The target is a YhcH/YjgK/YiaL family protein from Desulfovibrionaceae. Its binding site is formed mainly by strands and loops, with hydrophobic side chains set among charged ones, and the binder is a nanobody of 124 residues.

Target sequence: MIIDILKNASDYVALNPHFAKAFAFLNREDLADLEVGRHDVDGQNVYAVVAKGHGRKAEEALIETHDHYIDIQFVLRGTDSIGWKARHDLGPTIQASDPRSDVDFYEDPPTHWTDITPGMLGIYFPEDGHMPMISEGELHKVIVKVAMK

Starting nanobody sequence: ELQLVESGGGLVQAGGSLTVSCAASGRIFKYQPLGWSRQAPGKERELVAGITAKGRTNYADSVKGRFTISRDNAKNTLYLQMNSLKPEDTAMYYCAAHLEYGFDADSLDFYDYWGQGTQVTVSG

Predicted complex (target, then binder):
């Protein structure tokens, strides 16, 4: 897990061949004006999801993991309190994995919490169990999905 | 594995009513936003109605006031009550589930799971 500001994102480019394109997308001058929904960035290597909405309570949420994509969680407005637990320490998945999706869910509570505020990003690898979208107010955020390969 | 199975489709006269339902497998159902989409012959799929995990609803303008979405989390079932049906409501109706937590999805692009659909045909 990496917690930093977008201005420092270039320090992490060597960690994945697709990060440069992911960070370039987040640096768009029109980023805040993009429509809600999915945006293609680089085929199956990089895509982004623009989201706006009211946050949820931690009691209404589950920890999730991804096997094939890295999450770059970037906040434009509001505060996203993202829960975390190391995947190594997670119990069994709540149900069998669905091959149609890159997500598994867990009933484990987070062990750590990080507030992602405007201009901040969190990078969550397949080894990072995370619980996003915890907020008492409105969130405007961008999730960039980056292929592990 | 999450499975979505629609039922209750059929042939209905214009002005009639029909309820379609979606049975879901899996324990994550109650945590996810859900929706109904439809696809008429030769047209693009459109979002008809959505409902959040907390029960907030949204509707396409074309069905507002005539259709009601609801969910029963104890039965893992999503419903669409369709009243005052019109020939233009003729379509394949799909149950949809939101893949990841935390989105209030008013957009078809957020749904990663669909069932096989149930046909609704409105004659007259």
């Amino acid at each position: 897990m990496i917690i930093d500001i977008l201005k420092n994102a270039s320090d992490y480019v060597a960690l994945n061949p697709h990060f440069a394109k992911a960070f370039a997308f987040l640096n768009r001058e029109d980023l805040a004006d993009l429509e809600v929904g999915r945006h293609d960035v680089d085929g199956q290597n990089v895509y982004a999801v623009v989201a706006k909405g009211h946050g949820r309570k931690a009691e209404e949420a589950l920890i999730e993991t991804h096997d094939h994509y890295i999450d770059i969680q970037f906040v434009l407005r509001g505060t996203d309190s993202i829960g975390w637990k190391a995947r190594h320490d997670l119990g069994p998945t709540i149900q069998a994995s669905d091959p149609r999706s890159d997500v598994d869910f867990y009933e484990d509570p987070p062990t750590h919490w990080t507030d992602i505020t405007p201009g901040m990003l969190g990078i969550y690898f397949p080894e990072d169990g995370h619980m996003p979208m915890i907020s008492e107010g409105e969130l405007h955020k961008v999730i960039v999905k980056v292929a592990m390969k | 594995e999450l499975q979505l199975v629609e039922s209750g489709g059929g042939l209905v006269q214009a002005g009639g009513s029909l309820t379609v339902s979606c049975a879901a497998s899996g324990r994550i159902f109650k945590y996810q936003p859900l929706g109904w989409s439809r696809q008429a012959p030769g047209k693009e799929r459109e979002l008809v109605a959505g409902i959040t995990a907390k029960g907030r609803t949204n509707y396409a303008d074309s069905v507002k006031g005539r259709f009601t979405i609801s969910r029963d989390n104890a039965k893992n079932t999503l419903y669409l009550q369709m009243n005052s049906l019109k020939p233009e409501d003729t379509a394949m109706y799909y149950c949809a589930a939101h893949l990841e937590y935390g989105f209030d999805a008013d957009s078809l692009d957020f749904y990663d799971y669909w069932g096989q659909g149930t046909q609704v045909t409105v004659s007259g």

Residues are numbered sequentially along each chain, without an antibody numbering scheme. In the starting complex, the nanobody's first binding loop, CDR1, lies against target Leu62, Ile94, Gln95, Phe105 and Glu107. CDR2 reaches target Glu60, and CDR3 meets target Val36, Val49, Ala51, Ser101 and Lys145.

Each design makes one replacement in the parent sequence, meaning the best nanobody up to that point. All structures and effects come from computational prediction, and none has been confirmed by experiment.

## Design 1: R27W

The CDR1 replacement R27W is predicted to impair binding. In the parent, Arg27 forms a salt bridge with target Glu107, rests against Ile94 and hydrogen-bonds to that residue's backbone, while its own backbone bonds to target Gln95. Tryptophan offers a broad surface but no positive charge, so it cannot supply the salt bridge. The variant has no reliable modelled position, and Arg27 stays.

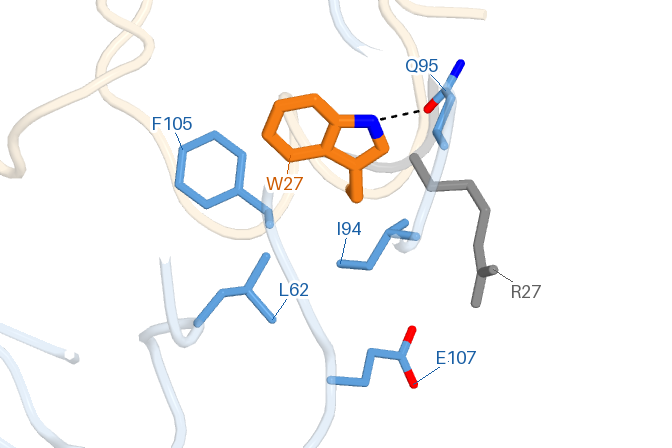
R27W near target Leu62, Ile94, Gln95, Phe105 and Glu107, with the old side chain in gray, the new one in orange and target residues in blue. The close-ups each come from a single predicted structure, whose polar contacts are dashed; some don't hold up in repeat predictions, and the text doesn't count them.

## Design 2: I28D

With I28D, predicted affinity is lower. The parent's Ile28 sits against target Ile94, Gln95 and Phe105, a largely nonpolar patch. The new contacts are uncertain, but burying aspartate here would probably strip water from its charge with little compensation.

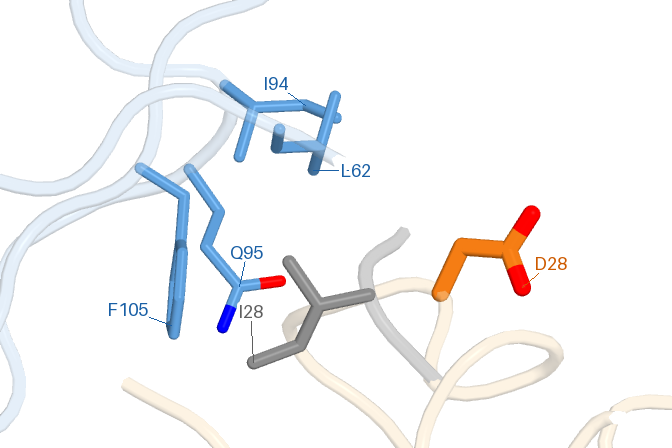
I28D laid onto the parent pose, beside target Leu62, Ile94, Gln95 and Phe105.

## Design 3: I28P

The I28P design is expected to be a weaker binder than the parent. Proline is nonpolar, but its ring reaches less far than isoleucine and constrains the backbone. It may fill the patch at target Ile94 and Phe105 poorly or distort CDR1; the modelled complex is too uncertain to distinguish these possibilities.

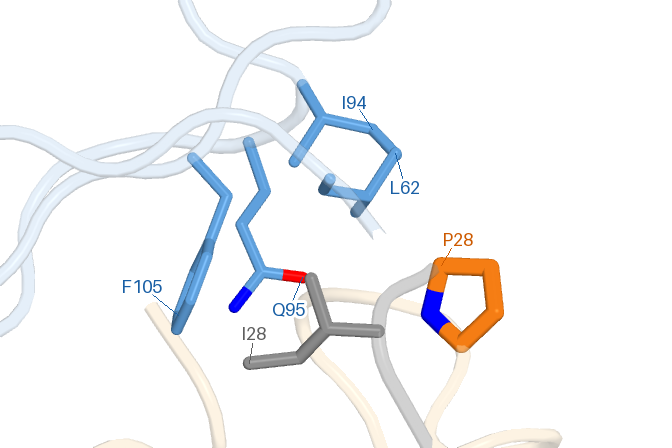
I28P superimposed on the parent pose, with target Leu62, Ile94, Gln95 and Phe105.

## Design 4: R27S

R27S lowers predicted affinity. Serine can form hydrogen bonds, but it is neutral and probably too short to span target Ile94 and Glu107 as arginine does. No dependable arrangement emerges for this variant, so the explanation rests on the parent's contacts.

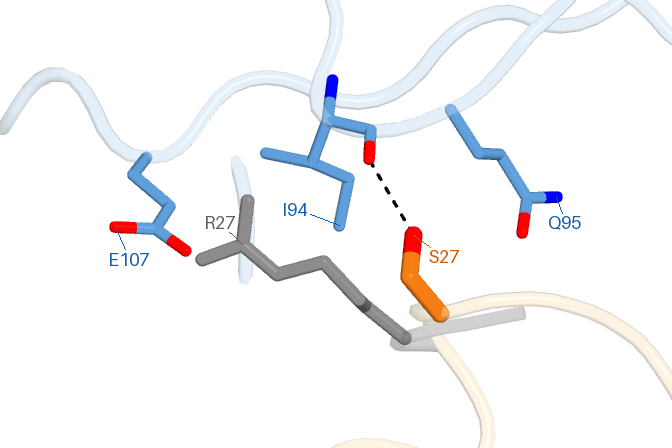
R27S beside target Ile94, Gln95 and Glu107.

## Design 5: R27F

Predicted binding is weaker with R27F. Phenylalanine could in principle lie against target Ile94, but its ring can neither donate arginine's hydrogen bond nor pair with Glu107. Its placement is unresolved, and as with tryptophan, aromatic bulk appears to be a poor substitute for those polar interactions.

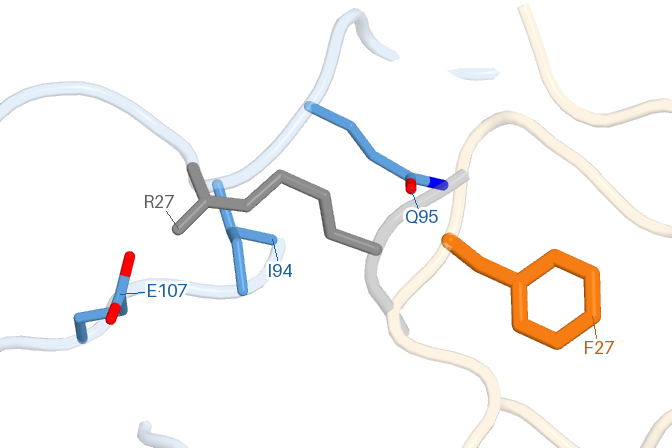
R27F laid onto the parent pose, near target Ile94, Gln95 and Glu107.

## Design 6: L99V

In CDR3, L99V is predicted to impair binding. The parent's Leu99 lies against target Ser101, whereas the valine variant cannot be positioned with confidence. Valine remains hydrophobic but is shorter and branches closer to the backbone, which suggests that reach or shape matters here. Leu99 is retained.

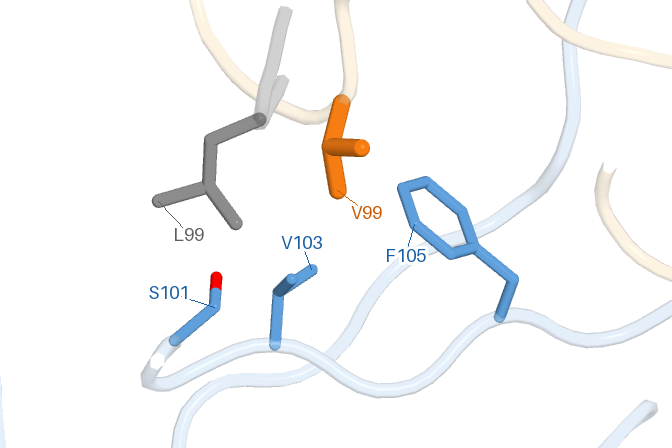
L99V with target Ser101, Val103 and Phe105.

## Design 7: I28T

I28T is expected to give a weaker binder. Threonine preserves the branching of isoleucine, but would present a hydroxyl group and less hydrocarbon to target Ile94 and Phe105. Although its contacts remain uncertain, the result agrees with aspartate and proline in suggesting a need for a substantial nonpolar side chain.

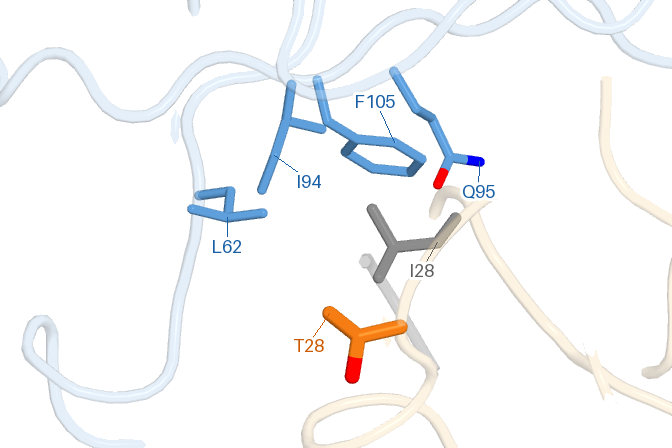
I28T overlaid on the parent pose, among target Leu62, Ile94, Gln95 and Phe105.

## Design 8: R27L

For R27L, predicted affinity is lower than the parent's. Leucine mimics the hydrocarbon stem of arginine but lacks the charged tip that pairs with target Glu107, and the model finds no trustworthy placement for it. That missing group is common to tryptophan, serine, phenylalanine and leucine, and may explain all four results. The starting nanobody remains the parent sequence.

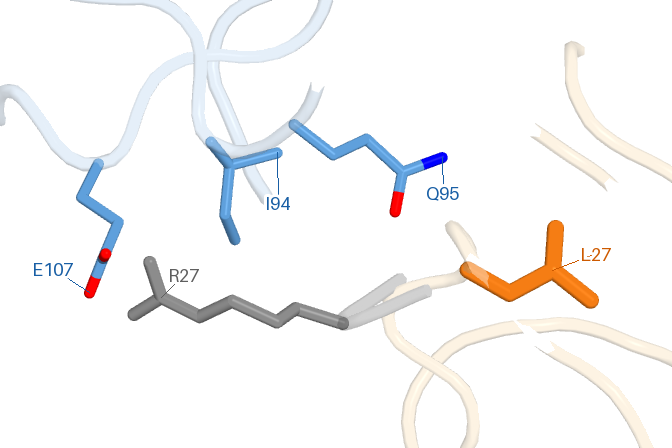
R27L laid onto the parent pose, with target Ile94, Gln95 and Glu107.

## Design 9: D109A

The CDR3 replacement D109A is predicted to improve binding. Asp109 has no consistent partner on the target, and alanine only grazes target Val36 and Gly37. So light a contact is unlikely to explain the whole gain, which may come from removing an unpaired charge near a nonpolar surface. D109A enters the parent sequence.

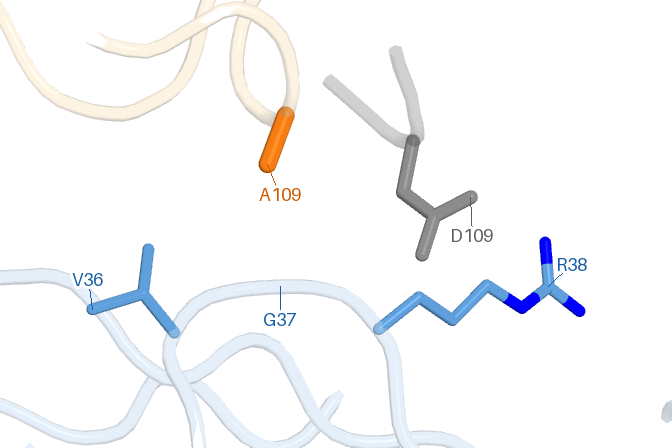
D109A beside target Val36, Gly37 and Arg38.

## Design 10: F103I

F103I leaves predicted affinity about the same. Both phenylalanine and isoleucine at this CDR3 position rest against target Met133, suggesting that the contact needs hydrophobic bulk more than an aromatic ring. With no clear advantage to the replacement, the parent keeps Phe103.

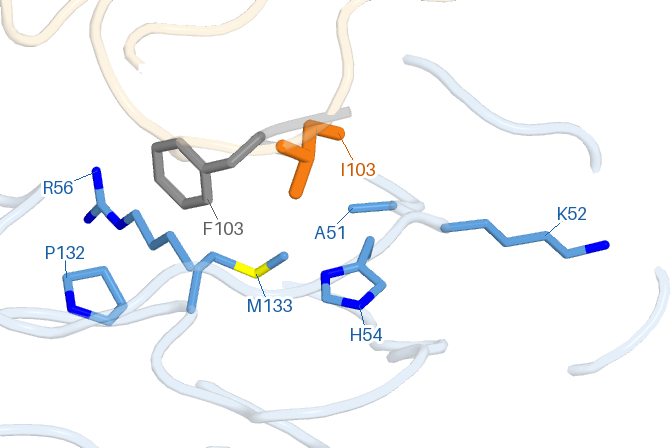
F103I among target Ala51, Lys52, His54, Arg56, Pro132 and Met133.

## Design 11: K54G

With K54G in CDR2, the nanobody is expected to be a much stronger binder. Lys54 lies against target Glu60 in the parent, though without the salt bridge seen in the starting complex. Glycine scarcely reaches Glu60, but binder Arg56 now settles against target His54. Removing the side chain may provide the room or backbone freedom for CDR2 to fit more closely. K54G is carried forward.

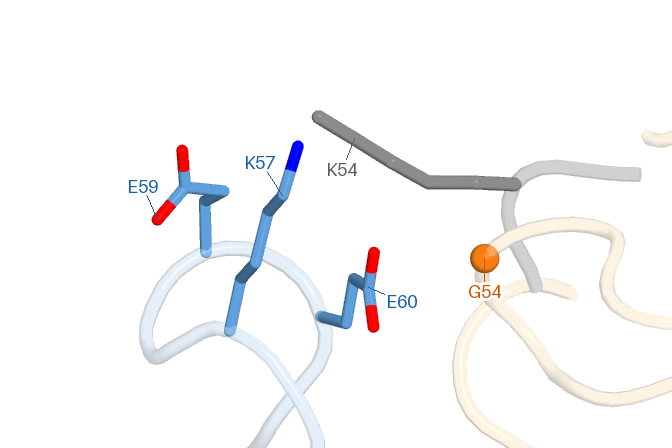
K54G near target Lys57, Glu59 and Glu60.

## Design 12: Y31D

Predicted affinity falls sharply with Y31D. In the parent, this CDR1 tyrosine covers target Ala61, Leu62 and Ile94. Aspartate gives up the broad ring and would bring a negative charge toward a hydrophobic patch bordered by glutamates. Either change could contribute, but the variant's position is too uncertain to tell. Tyr31 stays.

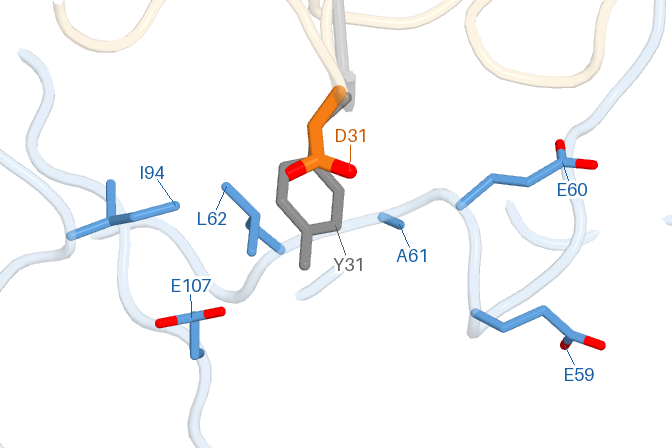
Y31D laid onto the parent pose, with target Glu59, Glu60, Ala61, Leu62, Ile94 and Glu107.

## Design 13: D104M

D104M makes no appreciable difference to predicted binding. Asp104, in CDR3, lacks a steady contact in the parent, and methionine gains one with target Ala51. However, binder Phe110 loses its own contact with Ala51, and the backbone of binder Ile28 loses a hydrogen bond to target Gln95. The gain and losses may cancel, and the replacement is not adopted.

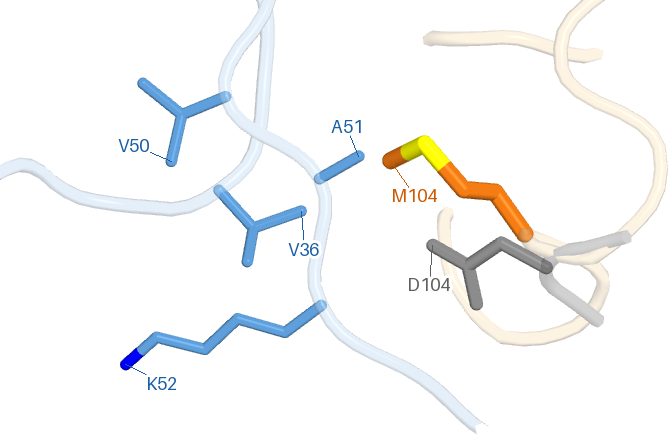
D104M beside target Val36, Val50, Ala51 and Lys52.

## Design 14: D106R

Predicted affinity is higher with D106R. Whereas Asp106 makes no lasting contact from its place in CDR3, the longer, positive arginine forms a salt bridge with target Glu138. Binder Phe103 also gains contact with target Gly55. The new charge pair is a plausible source of the improvement, and D106R joins the parent sequence.

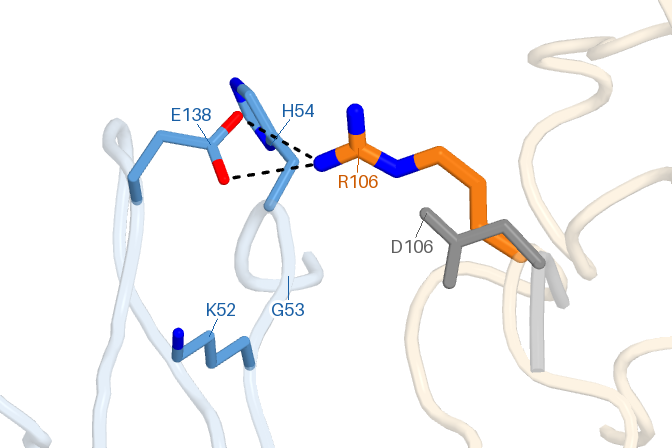
D106R with target Lys52, Gly53, His54 and Glu138.

## Design 15: G54Y

G54Y is predicted to impair binding severely. Glycine only brushes target Glu60, while tyrosine presses against both target Arg56 and Glu60. Elsewhere, binder Ala53 loses contact with target Glu60, binder Phe103 leaves target Gly55, and the salt bridge from binder Asp112 to target Arg38 disappears. The ring seems to gain its local contacts at the expense of the wider fit, and the parent keeps Gly54.

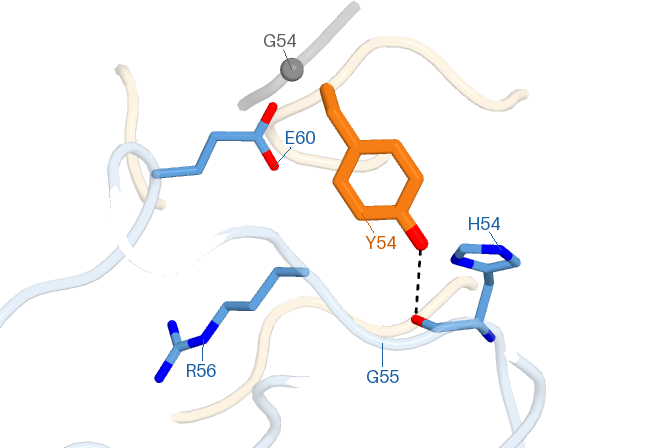
G54Y near target His54, Gly55, Arg56 and Glu60.

## Design 16: G54S

The G54S design is expected to be a weaker binder. Serine, like glycine, makes only marginal contact with target Glu60, so the contacts do not explain the difference. Since glycine outranks lysine, tyrosine and even this small residue, the loop may need a backbone conformation that side chains disfavor. Gly54 is retained.

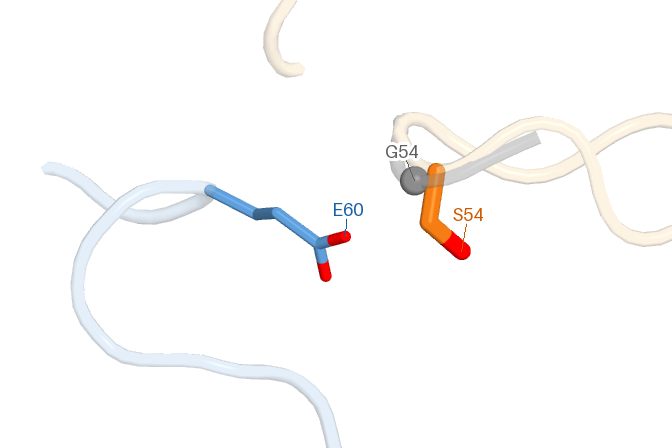
G54S beside target Glu60.

## Design 17: G26A

G26A, in CDR1, lowers predicted affinity. Both residues just skim target Gln95, but their neighbors change. Binder Arg27 loses its hydrogen bonds with target Ile94 and Gln95, and the backbone of binder Leu2 loses its bond to target Arg100. A new hydrogen bond from binder Tyr31 to target Glu107 apparently does not compensate. The added methyl group may shift the loop's backbone, and Gly26 stays.

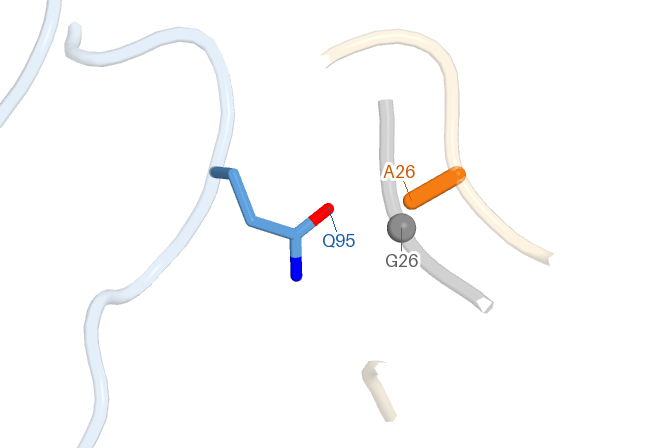
G26A beside target Gln95.

## The resulting interface

The best nanobody is design 14, which carries D109A, K54G and D106R. Its predicted affinity is far higher than that of the starting sequence, and its interface is modelled with confidence.

Final nanobody sequence: ELQLVESGGGLVQAGGSLTVSCAASGRIFKYQPLGWSRQAPGKERELVAGITAGGRTNYADSVKGRFTISRDNAKNTLYLQMNSLKPEDTAMYYCAAHLEYGFDARSLAFYDYWGQGTQVTVSG

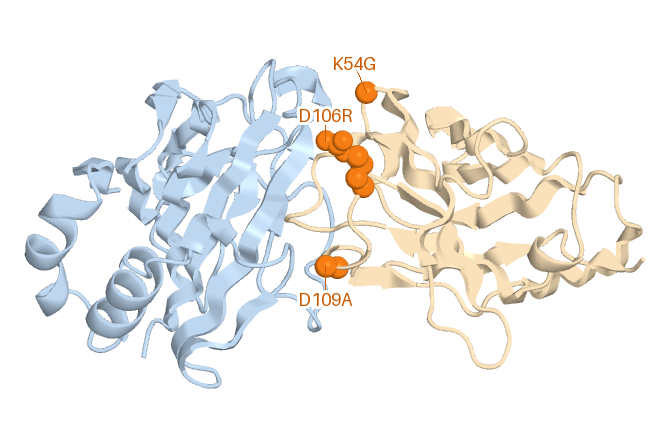
The final complex, with the target in pale blue, the binder in pale orange and the side chains that differ from the start as orange spheres.

In CDR1, the predictions favor a long, positive side chain beside substantial hydrophobic ones. Binder Arg27 pairs with target Glu107 and bonds to Ile94 and Gln95. Binder Ile28 fills the patch around target Leu62, Ile94 and Phe105, and binder Tyr31 covers target Glu60, Ala61 and Leu62. In CDR2 they favor glycine at position 54, with binder Ala53 against target Glu60 and binder Arg56 hydrogen-bonded to target His54 and the Gly55 backbone.

In CDR3, the favored pattern combines hydrophobic contact with matched charges. Binder Leu99 meets target Val103 and Phe105, while binder Tyr101, Phe103 and Phe110 spread over a surface that includes target Val49, Ala51 and Met133. Binder Glu100, Arg106 and Asp112 pair with target Lys145, Glu138 and Arg38, respectively, although only the Arg106 pair is probed by a replacement. Alanine is preferred to aspartate at binder position 109, position 103 tolerates isoleucine, and position 104 tolerates methionine.

The predictions disfavor removing the binder's arginine at position 27, placing smaller or more polar residues at 28 and 31, shortening Leu99, and adding side chains at Gly26 or Gly54. They favor a binder that covers the target's nonpolar patches, complements its charges and keeps glycine where the loops appear to need room or freedom to turn.